# Fitting a helical minibinder to a DUF2007 protein

A tryptophan, with its broad, flat indole ring, is the most distinctive residue of this binding site. It sits in a helix of the target, a DUF2007 domain-containing protein from Chloroflexota.

Target sequence: MDELKWELLTEIQGRWEADIIKAMLASNGIDSELFQESVGALYPTSLDMLGRVQIFVPKEHTEIAKKLMKEYNESPE

Starting minibinder, 75 residues: MSSSHQIQQLIQHINILIEKIRILLRALNVLRKRKKSGSLSEPMEKFEEELEKIPEELAQELEKIIEKLDKIIKQ

Here is the predicted structure of the unmutated complex.
């Protein structure tokens, strides 16, 4: 990851939720990159809720992405 | 595989599906709010429409798992 152009937005538990957030960001015109620990990659079906996934966005979109993430975190369960 | 192991595996699948549905509904809530305010572009509206189909698909999978559990318990 090029640390000069990308900023960590958040860490999410599990690839399913991370993929949903990536798609939501993309639908708002925000690129994102996911970095997942190897444990989750070894057990994708039964353990997709266990691995931590880091979501990175371009620094120019960080403020908008943070607002979207705040809105997402306040949504009902 | 024993009935106890089958039941445990099915219960794990149920919990996973419920969590996936919960997460998806959180994302849909954000997109639905933006759609109501008119702040979604046409591609994003199409994306929201596709996401609307997934919770029903997962709920149908959940019903099939519950039917399998019912058969195991009744035998």
């Amino acid at each position: 990851m090029d640390e000069l152009k990308w900023e960590l937005l958040t860490e999410i538990q599990g690839r399913w939720e991370a993929d949903i957030i990536k798609a939501m960001l993309a639908s708002n015109g925000i690129d994102s990159e996911l970095f997942q620990e190897s444990v989750g990659a070894l057990y994708p079906t039964s353990l997709d809720m266990l691995g931590r996934v880091q979501i990175f966005v371009p620094k120019e979109h960080t403020e908008i992405a943070k607002k979207l993430m705040k809105e997402y975190n306040e949504s009902p369960e | 595989m024993s009935s106890s192991h089958q039941i445990q595996q099915l219960i794990q699948h149920i919990n996973i599906l419920i969590e996936k549905i919960r997460i998806l509904l959180r994302a849909l809530n954000v997109l639905r709010k933006r759609k109501k305010s008119g702040s979604l572009s046409e591609p994003m509206e199409k994306f929201e429409e596709e996401l609307e189909k997934i919770p029903e698909e997962l709920a149908q999978e959940l019903e099939k798992i519950i039917e399998k559990l019912d058969k195991i318990i009744k035998q």

All structures and outcomes here are computed predictions, untested by experiment. Each design changes the parent sequence, meaning the best binder so far.

## Design 1

Honestly, the mutant with leucine 24 to valine and arginine 26 to leucine looks like a step backward in predicted binding. Both positions lie in the binder's first helix. Neither parent nor variant docks convincingly, so contacts cannot explain the result.

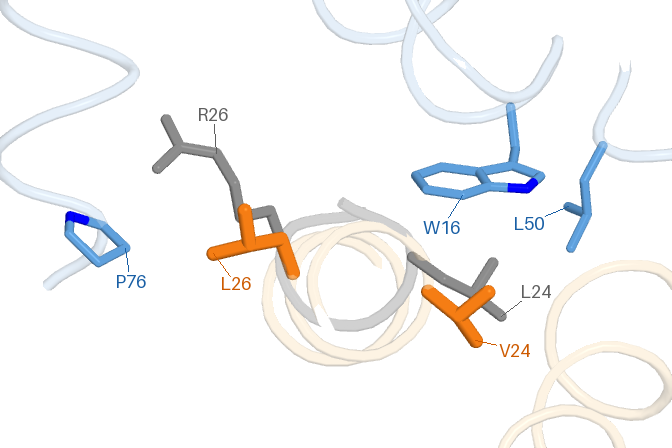
Leucine 24 to valine and arginine 26 to leucine, superposed, with old side chains gray, new ones orange, and target Trp16, Leu50 and Pro76 blue. Throughout, dashed lines are the polar contacts of just the one model drawn; some don't hold up in repeat predictions, and the text doesn't count them.

## Design 2

Next come arginine 26 to methionine and asparagine 29 to arginine: predicted binding worsens. A positive charge moves about one turn along the first helix, and the binder's placement stays uncertain.

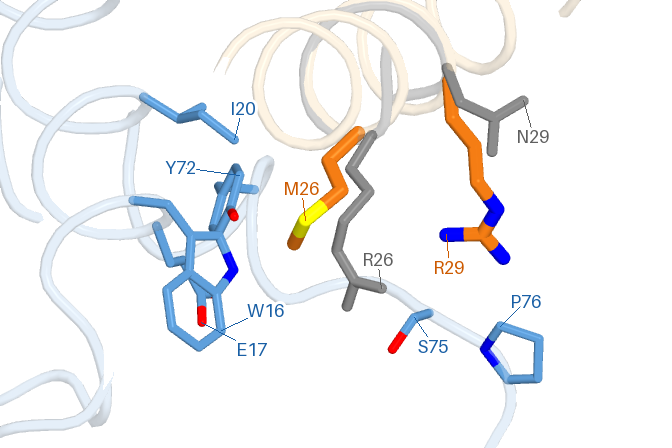
Arginine 26 to methionine and asparagine 29 to arginine, with target Trp16, Tyr72 and Ser75.

## Design 3

Arginine 26 to threonine renders the binder less potent in the prediction. A short, neutral side chain replaces a long, charged one, with no reliable interface to interpret.

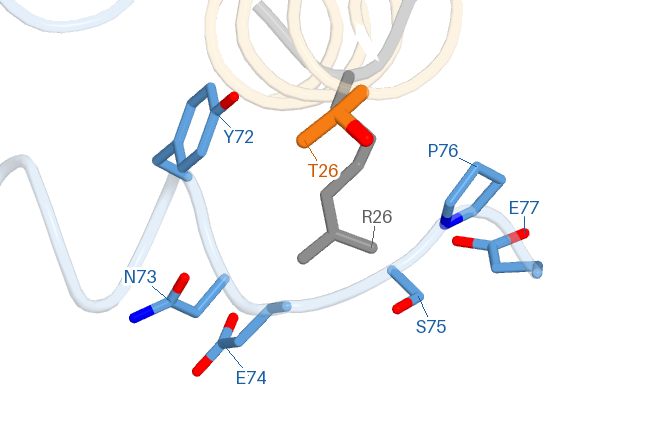
Arginine 26 to threonine, with target Tyr72 through Glu77.

## Design 4

In this model, valine 30 to alanine with isoleucine 54 to phenylalanine appears to leave the binder worse at binding. The first helix loses bulk and the second gains a ring, but docking remains unresolved.

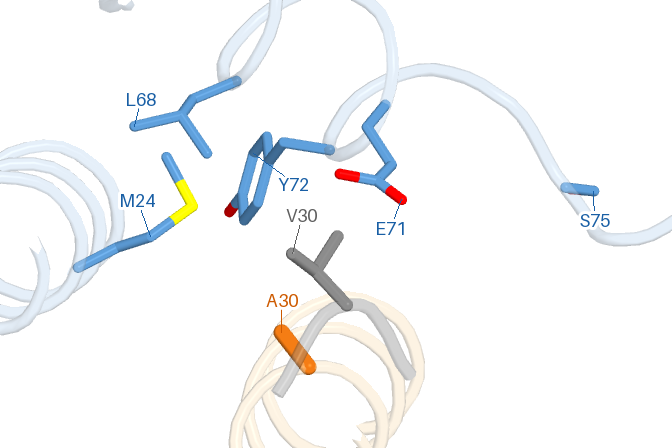
Valine 30 to alanine, with target Met24, Leu68 and Tyr72.

## Design 5

The valine 30 to histidine variant probably binds worse, as modelled. A polar ring replaces a small hydrophobic group without establishing a clear binding mode.

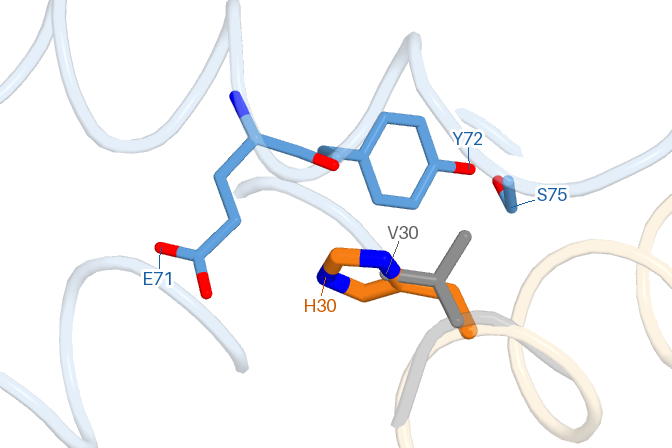
Valine 30 to histidine, with target Glu71, Tyr72 and Ser75.

## Design 6

When introduced into this binder, leucine 58 to tyrosine impairs predicted binding. The second helix gains a larger, more polar side chain, but no dependable contacts show why that hurts.

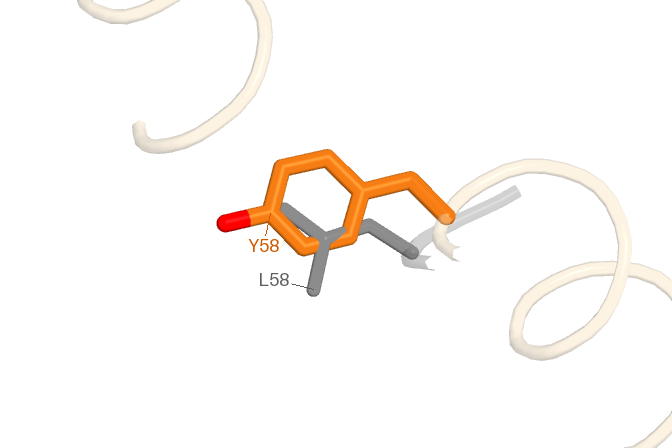
Leucine 58 to tyrosine, with no target residue close enough to draw.

## Design 7

The arginine 34 to valine mutant looks like a setback for predicted binding. The first helix loses a charge, and the complex is again too uncertain to read.

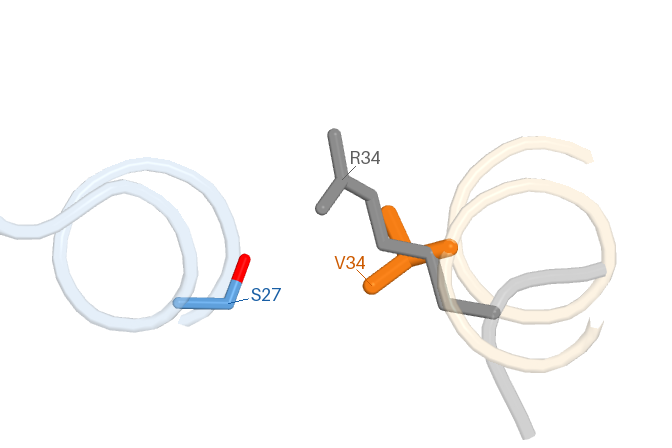
Arginine 34 to valine, with target Ser27.

## Design 8

Here the change is lysine 20 to proline: computed binding worsens. Proline lacks the backbone hydrogen that helices use for hydrogen bonding, so it may disturb the first helix. The starting binder is still the parent sequence.

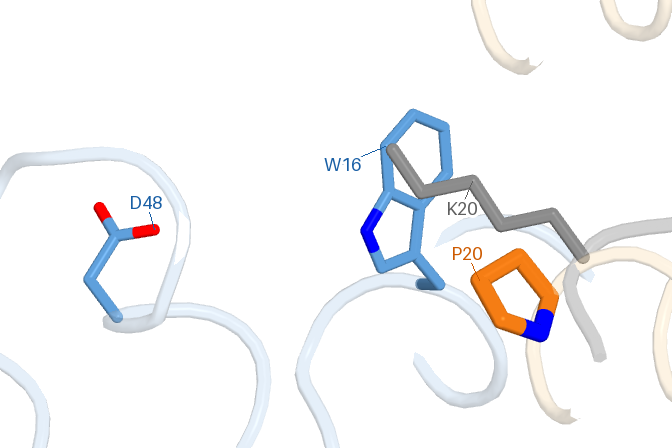
Lysine 20 to proline, with target Trp16 and Asp48.

## Design 9

Phenylalanine 47 to leucine renders the binder far more potent in the prediction. A well-defined complex now appears, with Leu47 on the binder's second helix resting against target Ala23, Met24 and Ser27. Leucine keeps the position hydrophobic, and plausibly fits this helical surface where a rigid aromatic ring is too bulky. This design becomes the parent sequence.

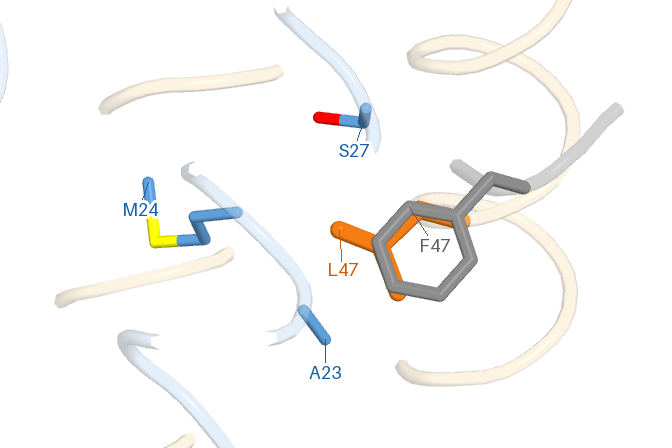
Phenylalanine 47 to leucine, with target Ala23, Met24 and Ser27.

## Design 10

In this model, arginine 26 to methionine appears to leave the binder far worse at binding. In the parent, Arg26 hydrogen-bonds to the backbone of target Tyr72, Asn73 and Ser75, lies against Tyr72 and forms a salt bridge with Glu77. Its own backbone also bonds to target Ser75.

Methionine offers length but neither charge nor side-chain hydrogen-bond donors, which probably explains why the variant no longer docks reliably.

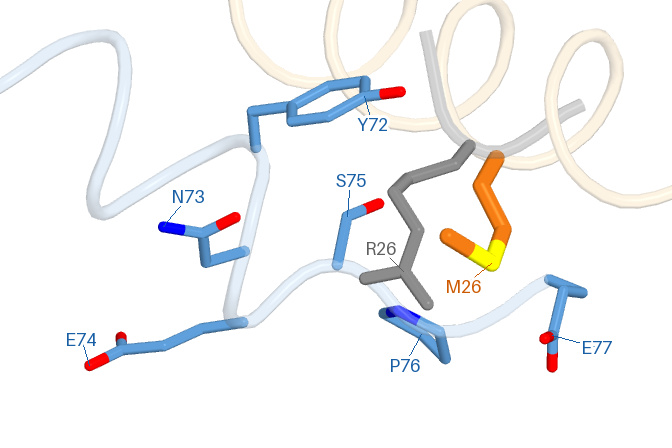
Arginine 26 to methionine, overlaid on the parent's pose, with target Tyr72 through Glu77.

## Design 11

The histidine 13 to glutamate variant is expected to bind about equally well. Neither residue makes lasting contact with the target from this part of the first helix, so the added charge seems to matter little. The change is not kept.

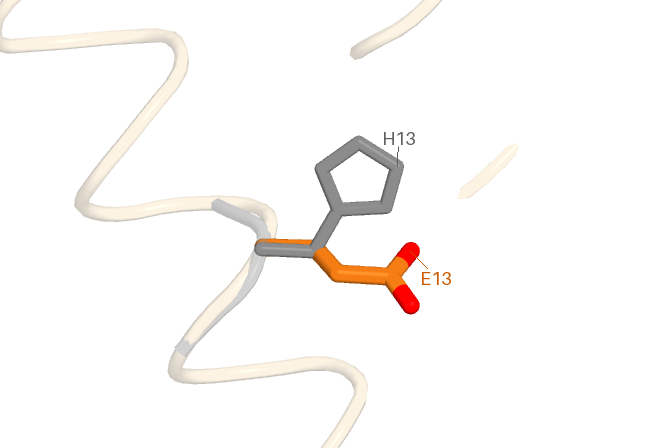
Histidine 13 to glutamate, with no target residue close enough to draw.

## Design 12

Introduced into the parent sequence, arginine 26 to proline severely impairs predicted binding. The binder loses its defined placement. Proline cannot reproduce arginine's hydrogen bonds or its salt bridge to target Glu77, and may bend the helix too. Since helix-friendly methionine also fares badly, distortion is unlikely to be the whole reason.

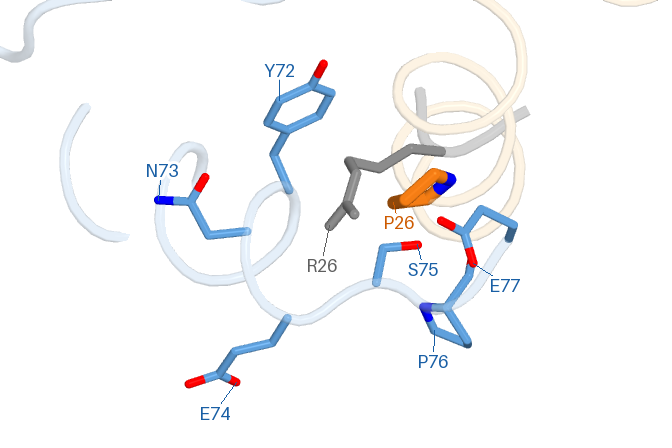
Arginine 26 to proline, overlaid on the parent's pose, with target Tyr72 through Glu77.

## Design 13

Honestly, the mutant with asparagine 29 to valine and valine 30 to leucine looks like a long step backward in predicted binding. The parent's Asn29 hydrogen-bonds to target Ser75, while its Val30 sits against target Met24, Glu71 and Tyr72. The variant has no trustworthy pose. Valine's side chain cannot replace that hydrogen bond, and leucine's shape may fit poorly, but the two effects cannot be separated.

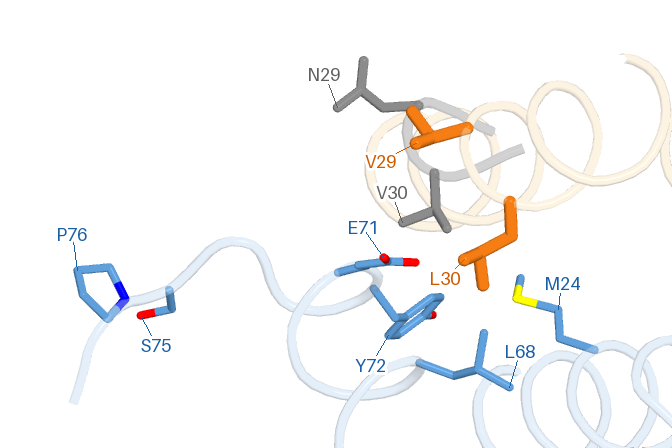
Asparagine 29 to valine and valine 30 to leucine, with target Met24, Tyr72 and Ser75.

## Design 14

Now consider glutamine 12 to isoleucine with glutamate 19 to methionine: modelled binding worsens. On the binder's first helix, position 12 has no stable target contact before or after, and position 19 touches target Met49 in both forms. Binder Lys20, however, loses its contact with Met49. That loss may contribute, though neither change is tested alone.

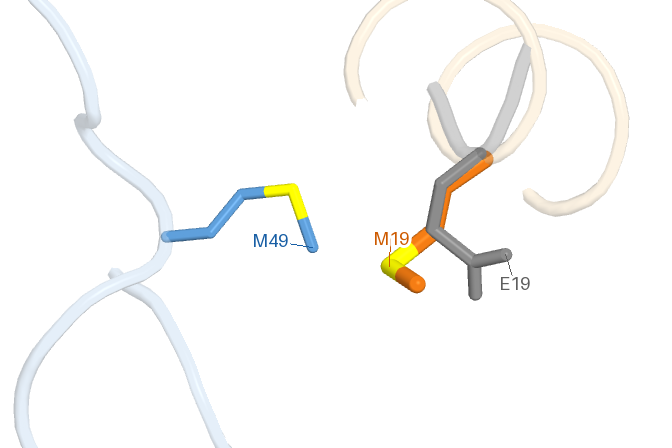
Glutamate 19 to methionine, with target Met49.

## Design 15

Isoleucine 23 to threonine with methionine 44 to alanine renders the binder far less potent, as computed. On the first helix, Thr23 keeps isoleucine's contacts with target Trp16 and Glu17 and adds Ile20. On the second, Ala44 retains target Ser27 but loses Asn28.

Binder Asn29 gains packing against target Ser75, and binder Ser41 a hydrogen bond to the backbone of target Ser27. Meanwhile, binder Arg26 loses its bonds to the backbone of target Tyr72 and Asn73, and its own backbone's bond to Ser75. New contacts need not mean a better design: polar threonine may simply be a poorer partner for tryptophan.

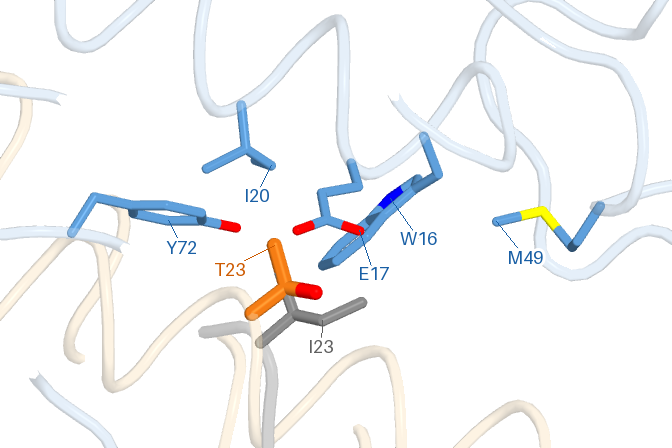
Isoleucine 23 to threonine, with target Trp16, Glu17 and Ile20.

## Design 16

In this model, methionine 1 to proline appears to leave the binder no better or worse at binding. This terminal loop position has no persistent target contact either way. Binder Arg26 loses its bond to the backbone of target Ser75 at no evident cost. Design 9 remains the parent sequence.

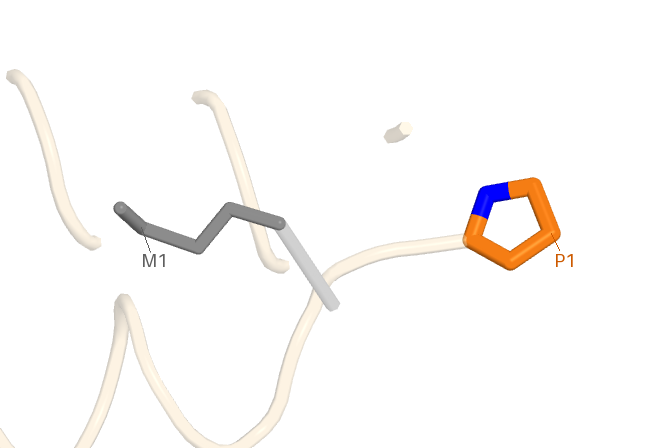
Methionine 1 to proline, with no target residue close enough to draw.

## Design 17

The variant with valine 30 to methionine and methionine 44 to alanine probably binds better, by prediction. Met30 keeps valine's contacts with target Met24, Glu71 and Tyr72 and also reaches Leu68. Ala44 only grazes target Ser27, where methionine meets both Ser27 and Asn28.

Binder Leu25, Arg26 and Asn29 gain packing against target Glu77, Ser75 and Pro76, respectively. Arg26 gives up its bond to the backbone of target Tyr72 and its own backbone's bond to Ser75.

A long, flexible methionine plausibly fills the largely hydrophobic patch better, although neither change is isolated. Because Ala44 also occurs in Design 15, Thr23 becomes the likelier cause of that decline. Both of the present changes are carried forward.

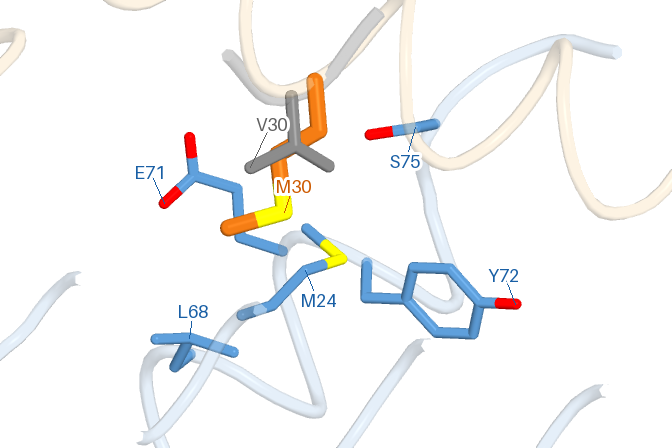
Valine 30 to methionine, with target Met24, Leu68, Glu71 and Tyr72.

## Design 18

When introduced together, arginine 22 to phenylalanine and leucine 58 to valine greatly impair predicted binding. The parent's Arg22 lies against target Glu77, and its Leu58 just brushes target Trp16. The variant has no clear placement. Removing a positive charge beside the target's acidic end may hurt, as may valine's weaker preference for helices. Neither change is kept.

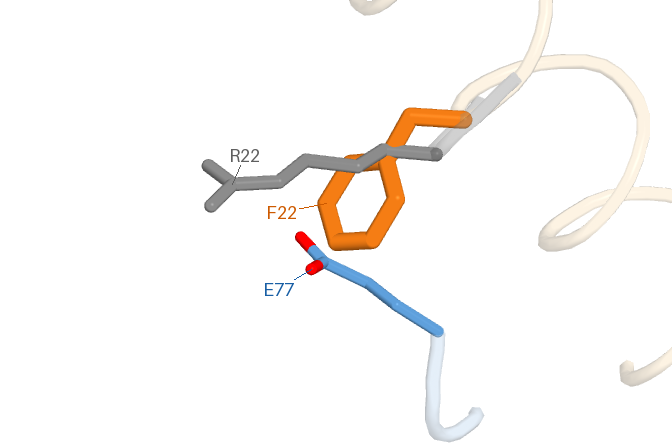
Arginine 22 to phenylalanine, overlaid on the parent's pose, with target Glu77.

## What this target wants from a binder

The best binder is Design 17, predicted to bind far better than the start, with a confidently modelled interface. It carries phenylalanine 47 to leucine, valine 30 to methionine and methionine 44 to alanine.

Final sequence: MSSSHQIQQLIQHINILIEKIRILLRALNMLRKRKKSGSLSEPAEKLEEELEKIPEELAQELEKIIEKLDKIIKQ

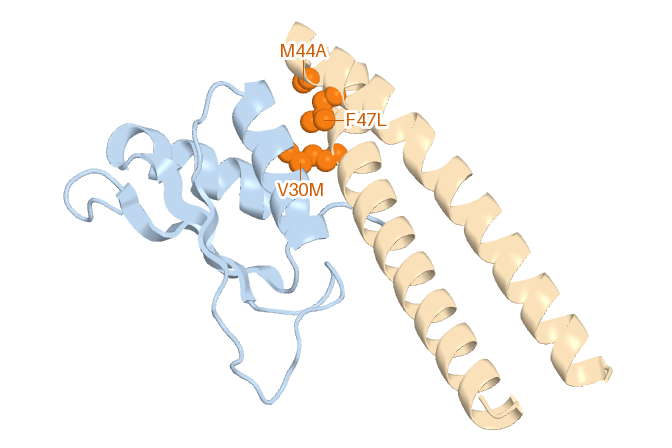
The final complex, with the target pale blue, the binder pale orange and side chains that differ from the start as orange spheres.

Against the target's helices, the predictions favor hydrophobic side chains of suitable shape. The clearest case is leucine over phenylalanine at binder position 47, facing target Ala23 and Met24. Methionine at binder position 30, tested alongside alanine at 44, suits target Met24, Leu68 and Tyr72. Binder Leu31 also meets Met24, while binder Ile23 and Ile54 lie against target Trp16.

Along the target's tail, they favor charge and hydrogen bonding. Binder Arg26 pairs with target Glu77, and every design replacing it fares worse, although its individual hydrogen bonds can come and go. Binder Arg22 and Asn29 also seem worth keeping, on the weaker evidence of paired changes. Elsewhere, binder Lys20 and Arg34 form salt bridges with target Asp48 and Glu71, respectively.

The predictions argue against removing these positive charges, placing proline within the first helix and, probably, making position 23 polar. The changes tried at binder positions 1 and 13, which lack steady target contacts, offer no predicted gain.